# Side-chain changes in a minibinder against ribosomal protein bL21

Target, large ribosomal subunit protein bL21: MYAIVKTGGKQYKVAEGDFVKVEKIEGEPGSSVALTPILLVDGADVTTKAADLAKVSVTAEIVEAVKGPKIKILKYKNKTGYKKRQGHRQQLTVLKITGIK

Starting minibinder, 84 residues: GALMDLEAFLEAFREGFAKFEARLRTANPAERRDLVRRVRPDIESLEDIIREYGGEREPEVQRVLQQIRELAQRYRDLARYYSQ

A model of the two together, with the target as the first chain:
């Protein structure tokens, strides 16, 4: 059984016991958050109706805040002398999926 | 947005179709009747998705939506075949 959840404008496929890195969510490690499912898959059965999904609870625990890999942003084009590199790291939250009910 | 939602729906229902088809292949008559009853809600869900997203104008969205229409037809054909 798994769900597709939507948070921070992105989608994540989750099952109970999974660790997932999502867009930053405010909260302390150990706190519980609810995630919004857009579908639930249980064997061959697919749930997509909003009324049925409203009865589904996807819960997770905040494990830690992390940063994504550094990406290089090259701002140099057709200029003499310099290229400027900026380190950017996406802010992420590691969640443990504690239940899909 | 809409494109990512539809891609997730398409993948999930493709998996569901494959599982229904596999189970129907080996089912006895009573199991077949039960499985056909369970396929029909999936058909309704696919039809609802097609209605909800049918107004999207982006070509990529329309291409995925067309695959969903084709899958809905495969679901209907599966249900018809095993209802005989």
């Amino acid at each position: 059984m798994y769900a597709i959840v939507k948070t921070g404008g992105k989608q994540y496929k989750v099952a109970e016991g999974d660790f997932v890195k999502v867009e930053k969510i405010e909260g302390e490690p150990g706190s519980s958050v609810a995630l919004t499912p857009i579908l639930l898959v249980d064997g061959a059965d697919v749930t997509t109706k909003a009324a049925d999904l409203a009865k589904v609870s996807v819960t997770a625990e905040i494990v830690e805040a992390v940063k994504g890999p550094k990406i290089k942003i090259l701002k140099y084009k057709n200029k003499t002398g310099y290229k400027k590199r900026q380190g950017h790291r996406q802010q992420l939250t590691v969640l443990k999926i504690t239940g899909i009910k | 947005g809409a494109l990512m939602d539809l891609e997730a729906f398409l993948e999930a229902f493709r998996e569901g179709f494959a599982k229904f088809e596999a189970r129907l292949r080996t089912a006895n008559p009573a199991e077949r009747r039960d499985l056909v009853r369970r396929v029909r809600p999936d058909i309704e869900s696919l039809e609802d998705i097609i209605r909800e997203y049918g107004g999207e104008r982006e070509p990529e969205v329309q291409r995925v939506l067309q695959q969903i229409r084709e899958l809905a037809q495969r679901y209907r054909d599966l249900a018809r075949y095993y209802s005989q």

The site on the target consists of β-strands and adjoining loops. Binder helix 1 meets target Y2, K6, Q11, L39, G43, A44, V46 and T48, while helix 2 forms salt bridges with target D45 and K49.

Every structure here, and every gain, loss or tie, is computed rather than measured. Each variant makes one change to the incumbent, the best design so far.

## G16L

G16L is assessed for binding to the target, and the variant is predicted to bind far less strongly than the incumbent. Binder G16, in helix 1, only grazes target A44, yet with leucine there is no reliable bound arrangement. Having no side chain, glycine probably lets the helix lie close to the target. G16 stays.

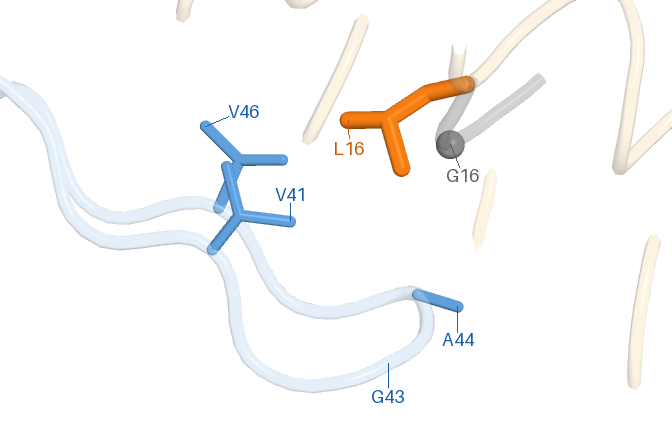
G16L, with the old residue in gray, the new side chain in orange and target V41, G43, A44 and V46 in blue. Here and below, any dashes link polar atoms that lie close in one sampled model; the text follows the consensus of the predictions, so the two can differ.

## S45N

Evaluating S45N gives a much looser predicted binder than the incumbent. Binder S45, in helix 2, lightly contacts target T48 and K49, and the asparagine variant cannot be placed with confidence. Both side chains are polar, so the larger amide may simply lack room. S45 is kept.

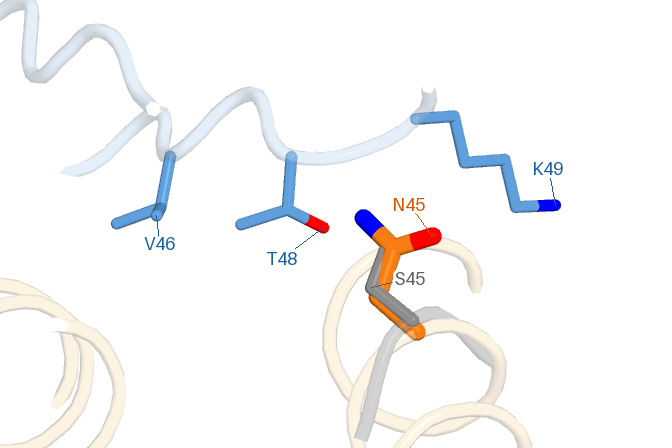
S45N beside target V46, T48 and K49.

## D5K

For this binder, D5K is predicted to hinder binding severely. Binder D5, in helix 1, forms a salt bridge with target K6 and a hydrogen bond to target Q11. With lysine the docking becomes uncertain, plausibly because a positive charge now faces another. The change is dropped.

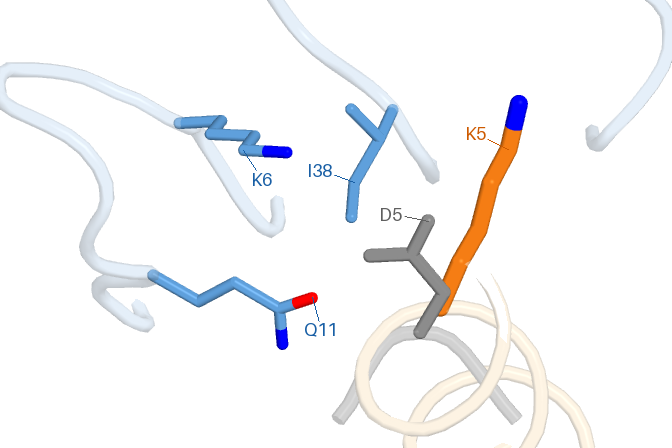
D5K with target K6, Q11 and I38.

## F13I

The F13I variant is expected to bind much less strongly than the incumbent. The ring of binder F13, in helix 1, rests against target V46 and T48, whereas isoleucine yields no dependable complex. Hydrophobicity alone seems insufficient, since a shorter, β-branched side chain may not span the same surface. F13 remains.

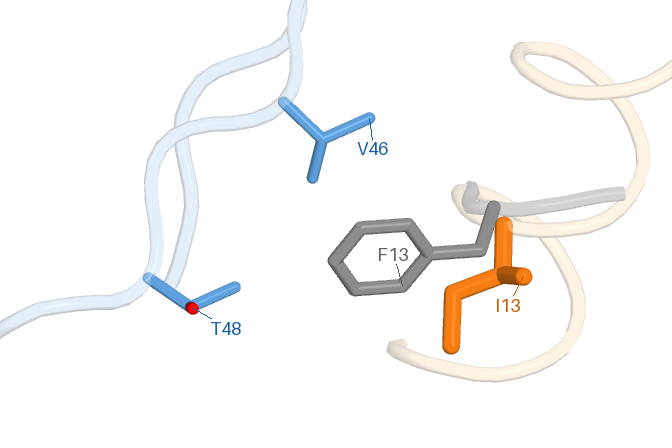
F13I laid onto the earlier design's pose, with target V46 and T48.

## E44S

With E44S, the resulting design is modelled as a far tighter binder than the incumbent. In helix 2, the salt bridge from binder E44 to target K49 gives way to a serine hydrogen bond with the same lysine. Binder I49 also gains packing against target T48. The shorter side chain may let helix 2 settle closer while keeping a polar partner for the lysine. This variant becomes the incumbent.

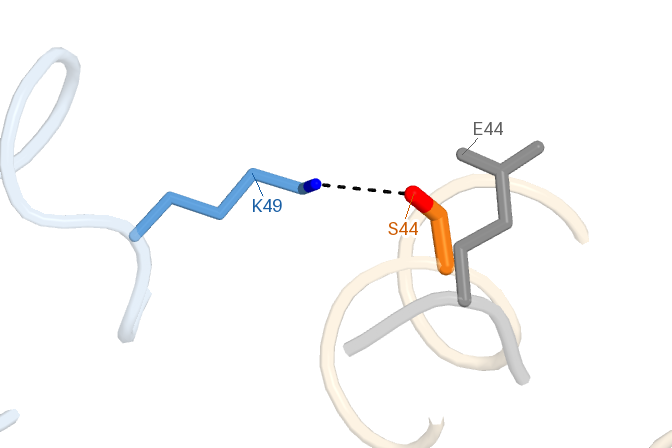
E44S next to target K49.

## D5M

In the new incumbent, D5M greatly hinders predicted binding. Methionine cannot reproduce the salt bridge from binder D5 to target K6 and is a poor hydrogen-bond partner for target Q11, and the variant has no well-defined placement. Since a neutral replacement also fares badly, losing the carboxylate could explain both this result and D5K without any repulsion. D5 stays.

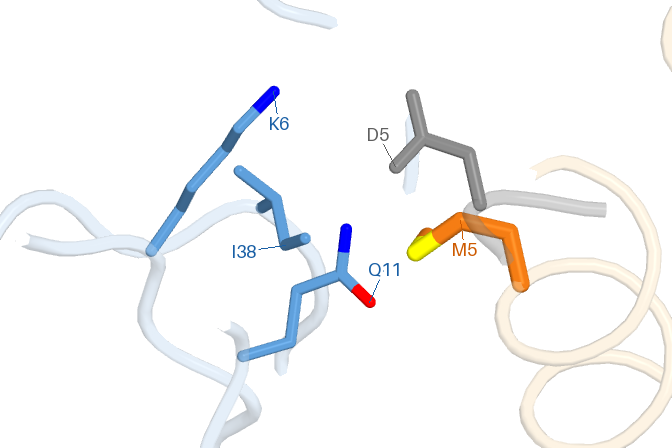
D5M near target K6, Q11 and I38.

## M4H

Binding of the M4H variant is computed to be far weaker than that of the incumbent. Binder M4, early in helix 1, lies against target Q11, which histidine only brushes. A rigid, polar ring may fit here less well than a flexible chain, although this small contact difference does not explain so large a loss. M4 is retained.

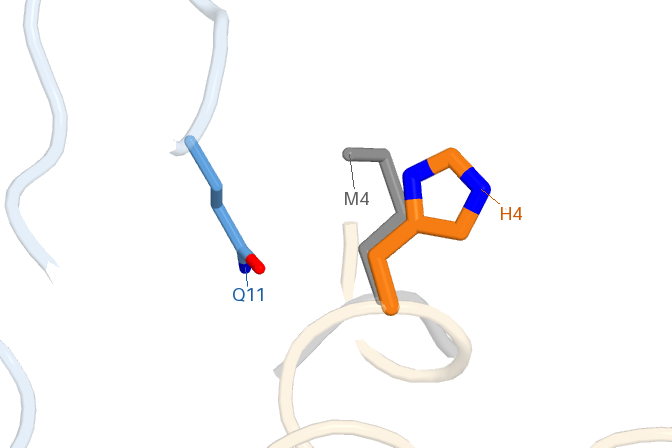
M4H beside target Q11.

## R38K

R38K yields a looser predicted binder than the incumbent. Binder R38, in helix 2, makes a salt bridge with target D45, while lysine holds no lasting contact with the target. The charge is unchanged, so arginine's longer reach and its ability to donate paired hydrogen bonds probably matter. R38 stays.

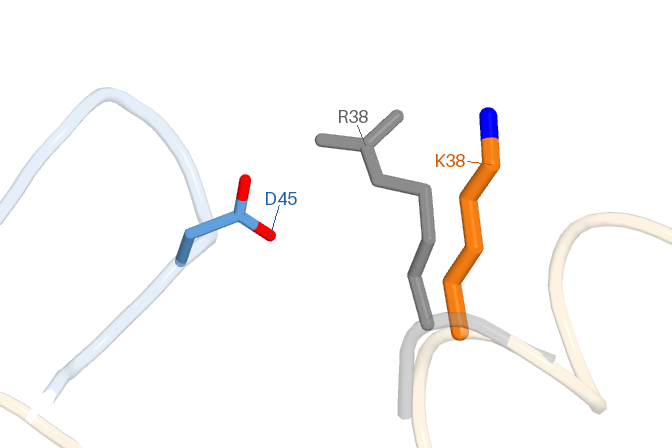
R38K with target D45.

## E56L

For this binder, E56L is predicted to help binding. Binder position 56 lies in a loop, and neither glutamate nor leucine makes a persistent target contact, so the contacts do not explain the gain. An effect on the binder's own conformation or net charge is possible. E56L joins E44S in the incumbent.

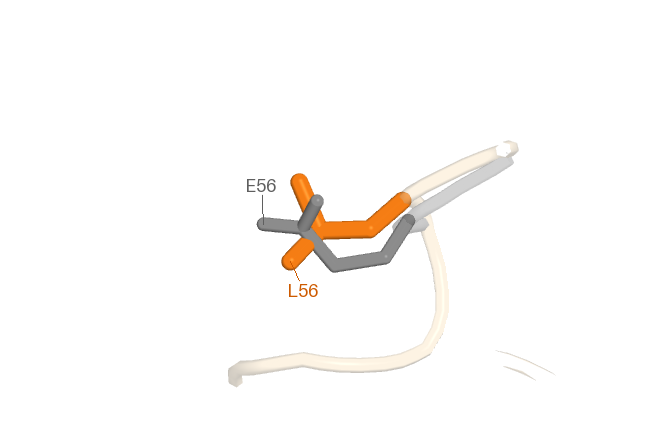
E56L, with no target residue close enough to be drawn.

## R38L

Assessed against the incumbent, the R38L variant is expected to bind far less strongly. Leucine has no charge to sustain the salt bridge from binder R38 to target D45, and no trustworthy bound structure emerges. Together with R38K, this suggests that the position needs both positive charge and suitable geometry. The change is set aside.

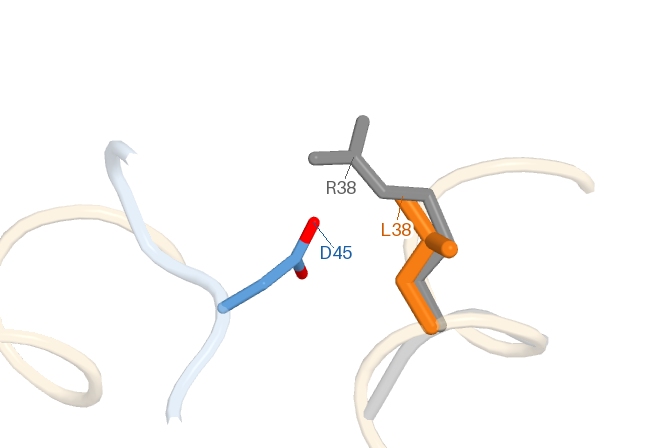
R38L overlaid on the earlier design's pose, near target D45.

## G16M

The binder resulting from G16M is modelled as much looser than the incumbent. The light contact between binder G16 and target A44 gives way to an uncertain binding mode. Methionine is unbranched and more adaptable than leucine, but flexibility apparently cannot make up for added volume. G16 is kept.

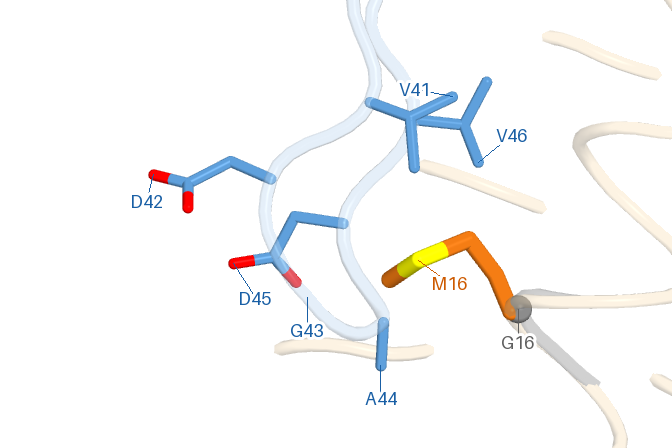
G16M laid onto the earlier design's pose, alongside target V41 through V46.

## F9R

F9R sharply hinders computed binding. Binder F9, in helix 1, sits against target L39 and T48, and with arginine the binder finds no convincing position. The change probably removes nonpolar packing and puts a charge where shedding water is costly. F9 remains.

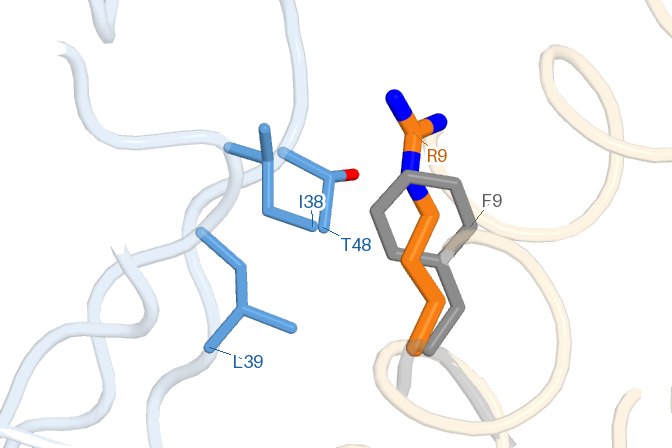
F9R superimposed on the earlier design's pose, with target I38, L39 and T48.

## M4E

The M4E variant is predicted to bind about as strongly as the incumbent. Glutamate only skims target Q11, against which binder M4 packs. Histidine gives up the same packing at a much greater cost, so that contact alone cannot explain the two outcomes. A negative charge may find some compensation near the target's lysines, though no new salt bridge appears. The incumbent keeps M4.

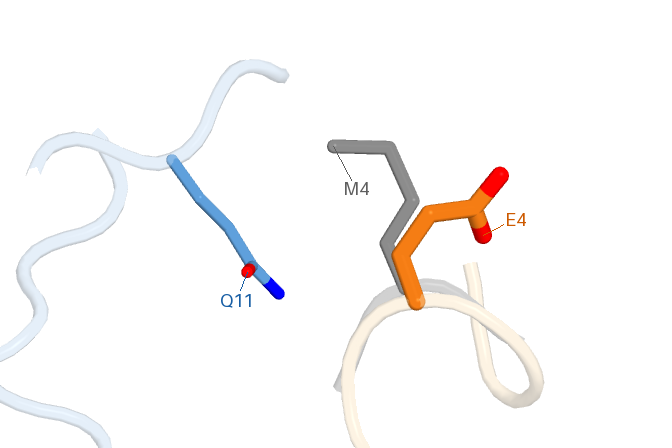
M4E next to target Q11.

## G16F

Evaluating G16F gives a far looser predicted binder than the incumbent. Where binder G16 just reaches target A44, the aromatic replacement leaves the complex poorly defined. Leucine, methionine and phenylalanine differ in shape but fare alike, which points to a lack of space. G16 stays.

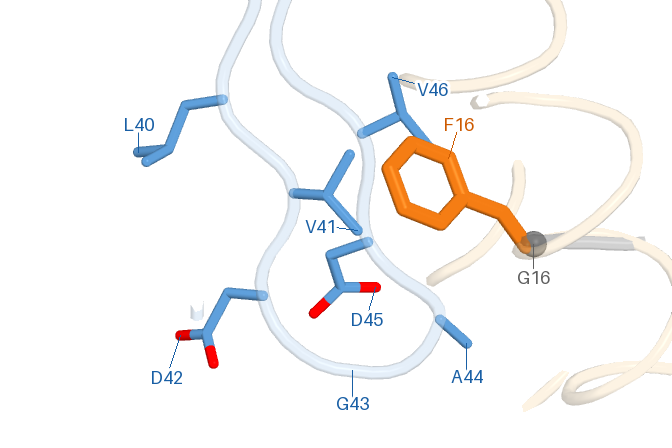
G16F placed on the earlier design's pose, with target L40 through V46.

## F9L

For this binder, F9L is expected to hinder binding greatly. Binder F9 covers target L39 and T48, while the leucine variant cannot be docked reliably. Because leucine is nonpolar, the charge of arginine is not needed to explain a loss here. The broad, flat ring is probably what both replacements lack, and F9 is retained.

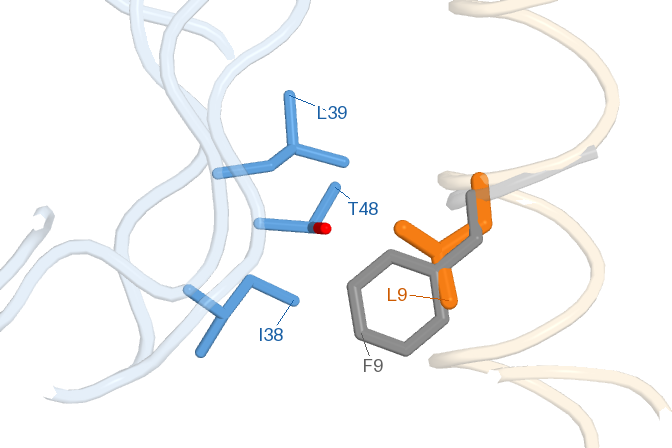
F9L beside target I38, L39 and T48.

## D42Q

The D42Q variant is computed to bind more strongly than the incumbent. Binder D42, in helix 2, has only marginal contact with target A44 and V46. Glutamine hydrogen-bonds to the backbone of target V46 and packs against that residue. Its extra methylene plausibly supplies the reach, and its neutral amide can both donate and accept hydrogen bonds, which suits a strand backbone. The change is carried forward.

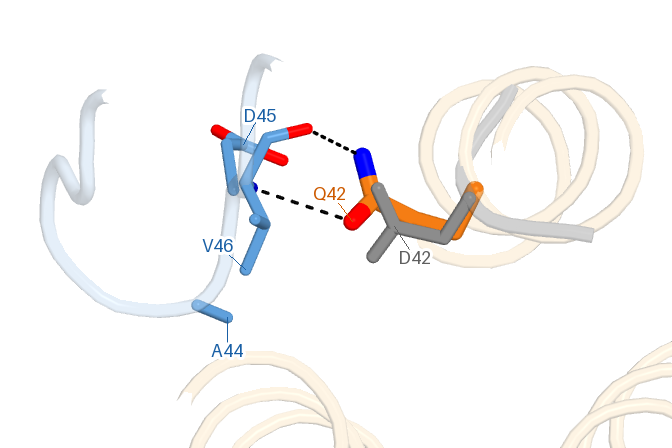
D42Q with target A44, D45 and V46.

## E44S/D42Q/E56L

The best design overall carries E44S/D42Q/E56L and is predicted to bind far more strongly than the start, with a confidently modelled interface.

Final sequence: GALMDLEAFLEAFREGFAKFEARLRTANPAERRDLVRRVRPQISSLEDIIREYGGLREPEVQRVLQQIRELAQRYRDLARYYSQ

In this complex, binder F9 also reaches target I38, and binder D48 forms a salt bridge with target K49. Neither contact can be assigned to a particular change.

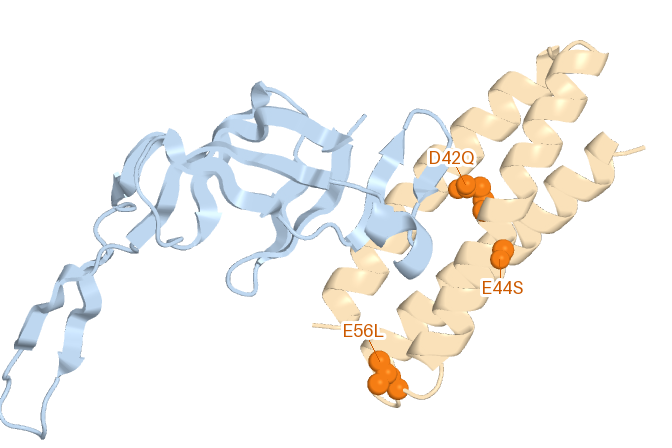
The whole final complex, with the target in pale blue, the binder in pale orange and the side chains that differ from the start as orange spheres.

## What bL21 wants from a binder

On binder helix 1, the predictions favor aromatic rings at F9 and F13, covering target I38, L39, V46 and T48. They also favor a carboxylate at binder position 5, facing target K6 and Q11, and glycine at binder position 16, beside target A44. Binder position 4 accepts methionine or glutamate. Binder A12, E15, K19 and F20 also make contacts, but no variant tests them.

On binder helix 2, the favored residues are R38 for target D45, Q42 for the backbone of target V46, and the short, polar S44 for target K49, with serine also preferred at binder position 45. In the binder loop, leucine is favored over glutamate at position 56, with no contact to account for it.

The predictions argue against adding bulk at binder positions 16 and 45, trading F9 or F13 for smaller aliphatic side chains, putting arginine at 9 or histidine at 4, and removing the charge of D5 or R38. Even lysine in place of binder R38 is expected to weaken binding.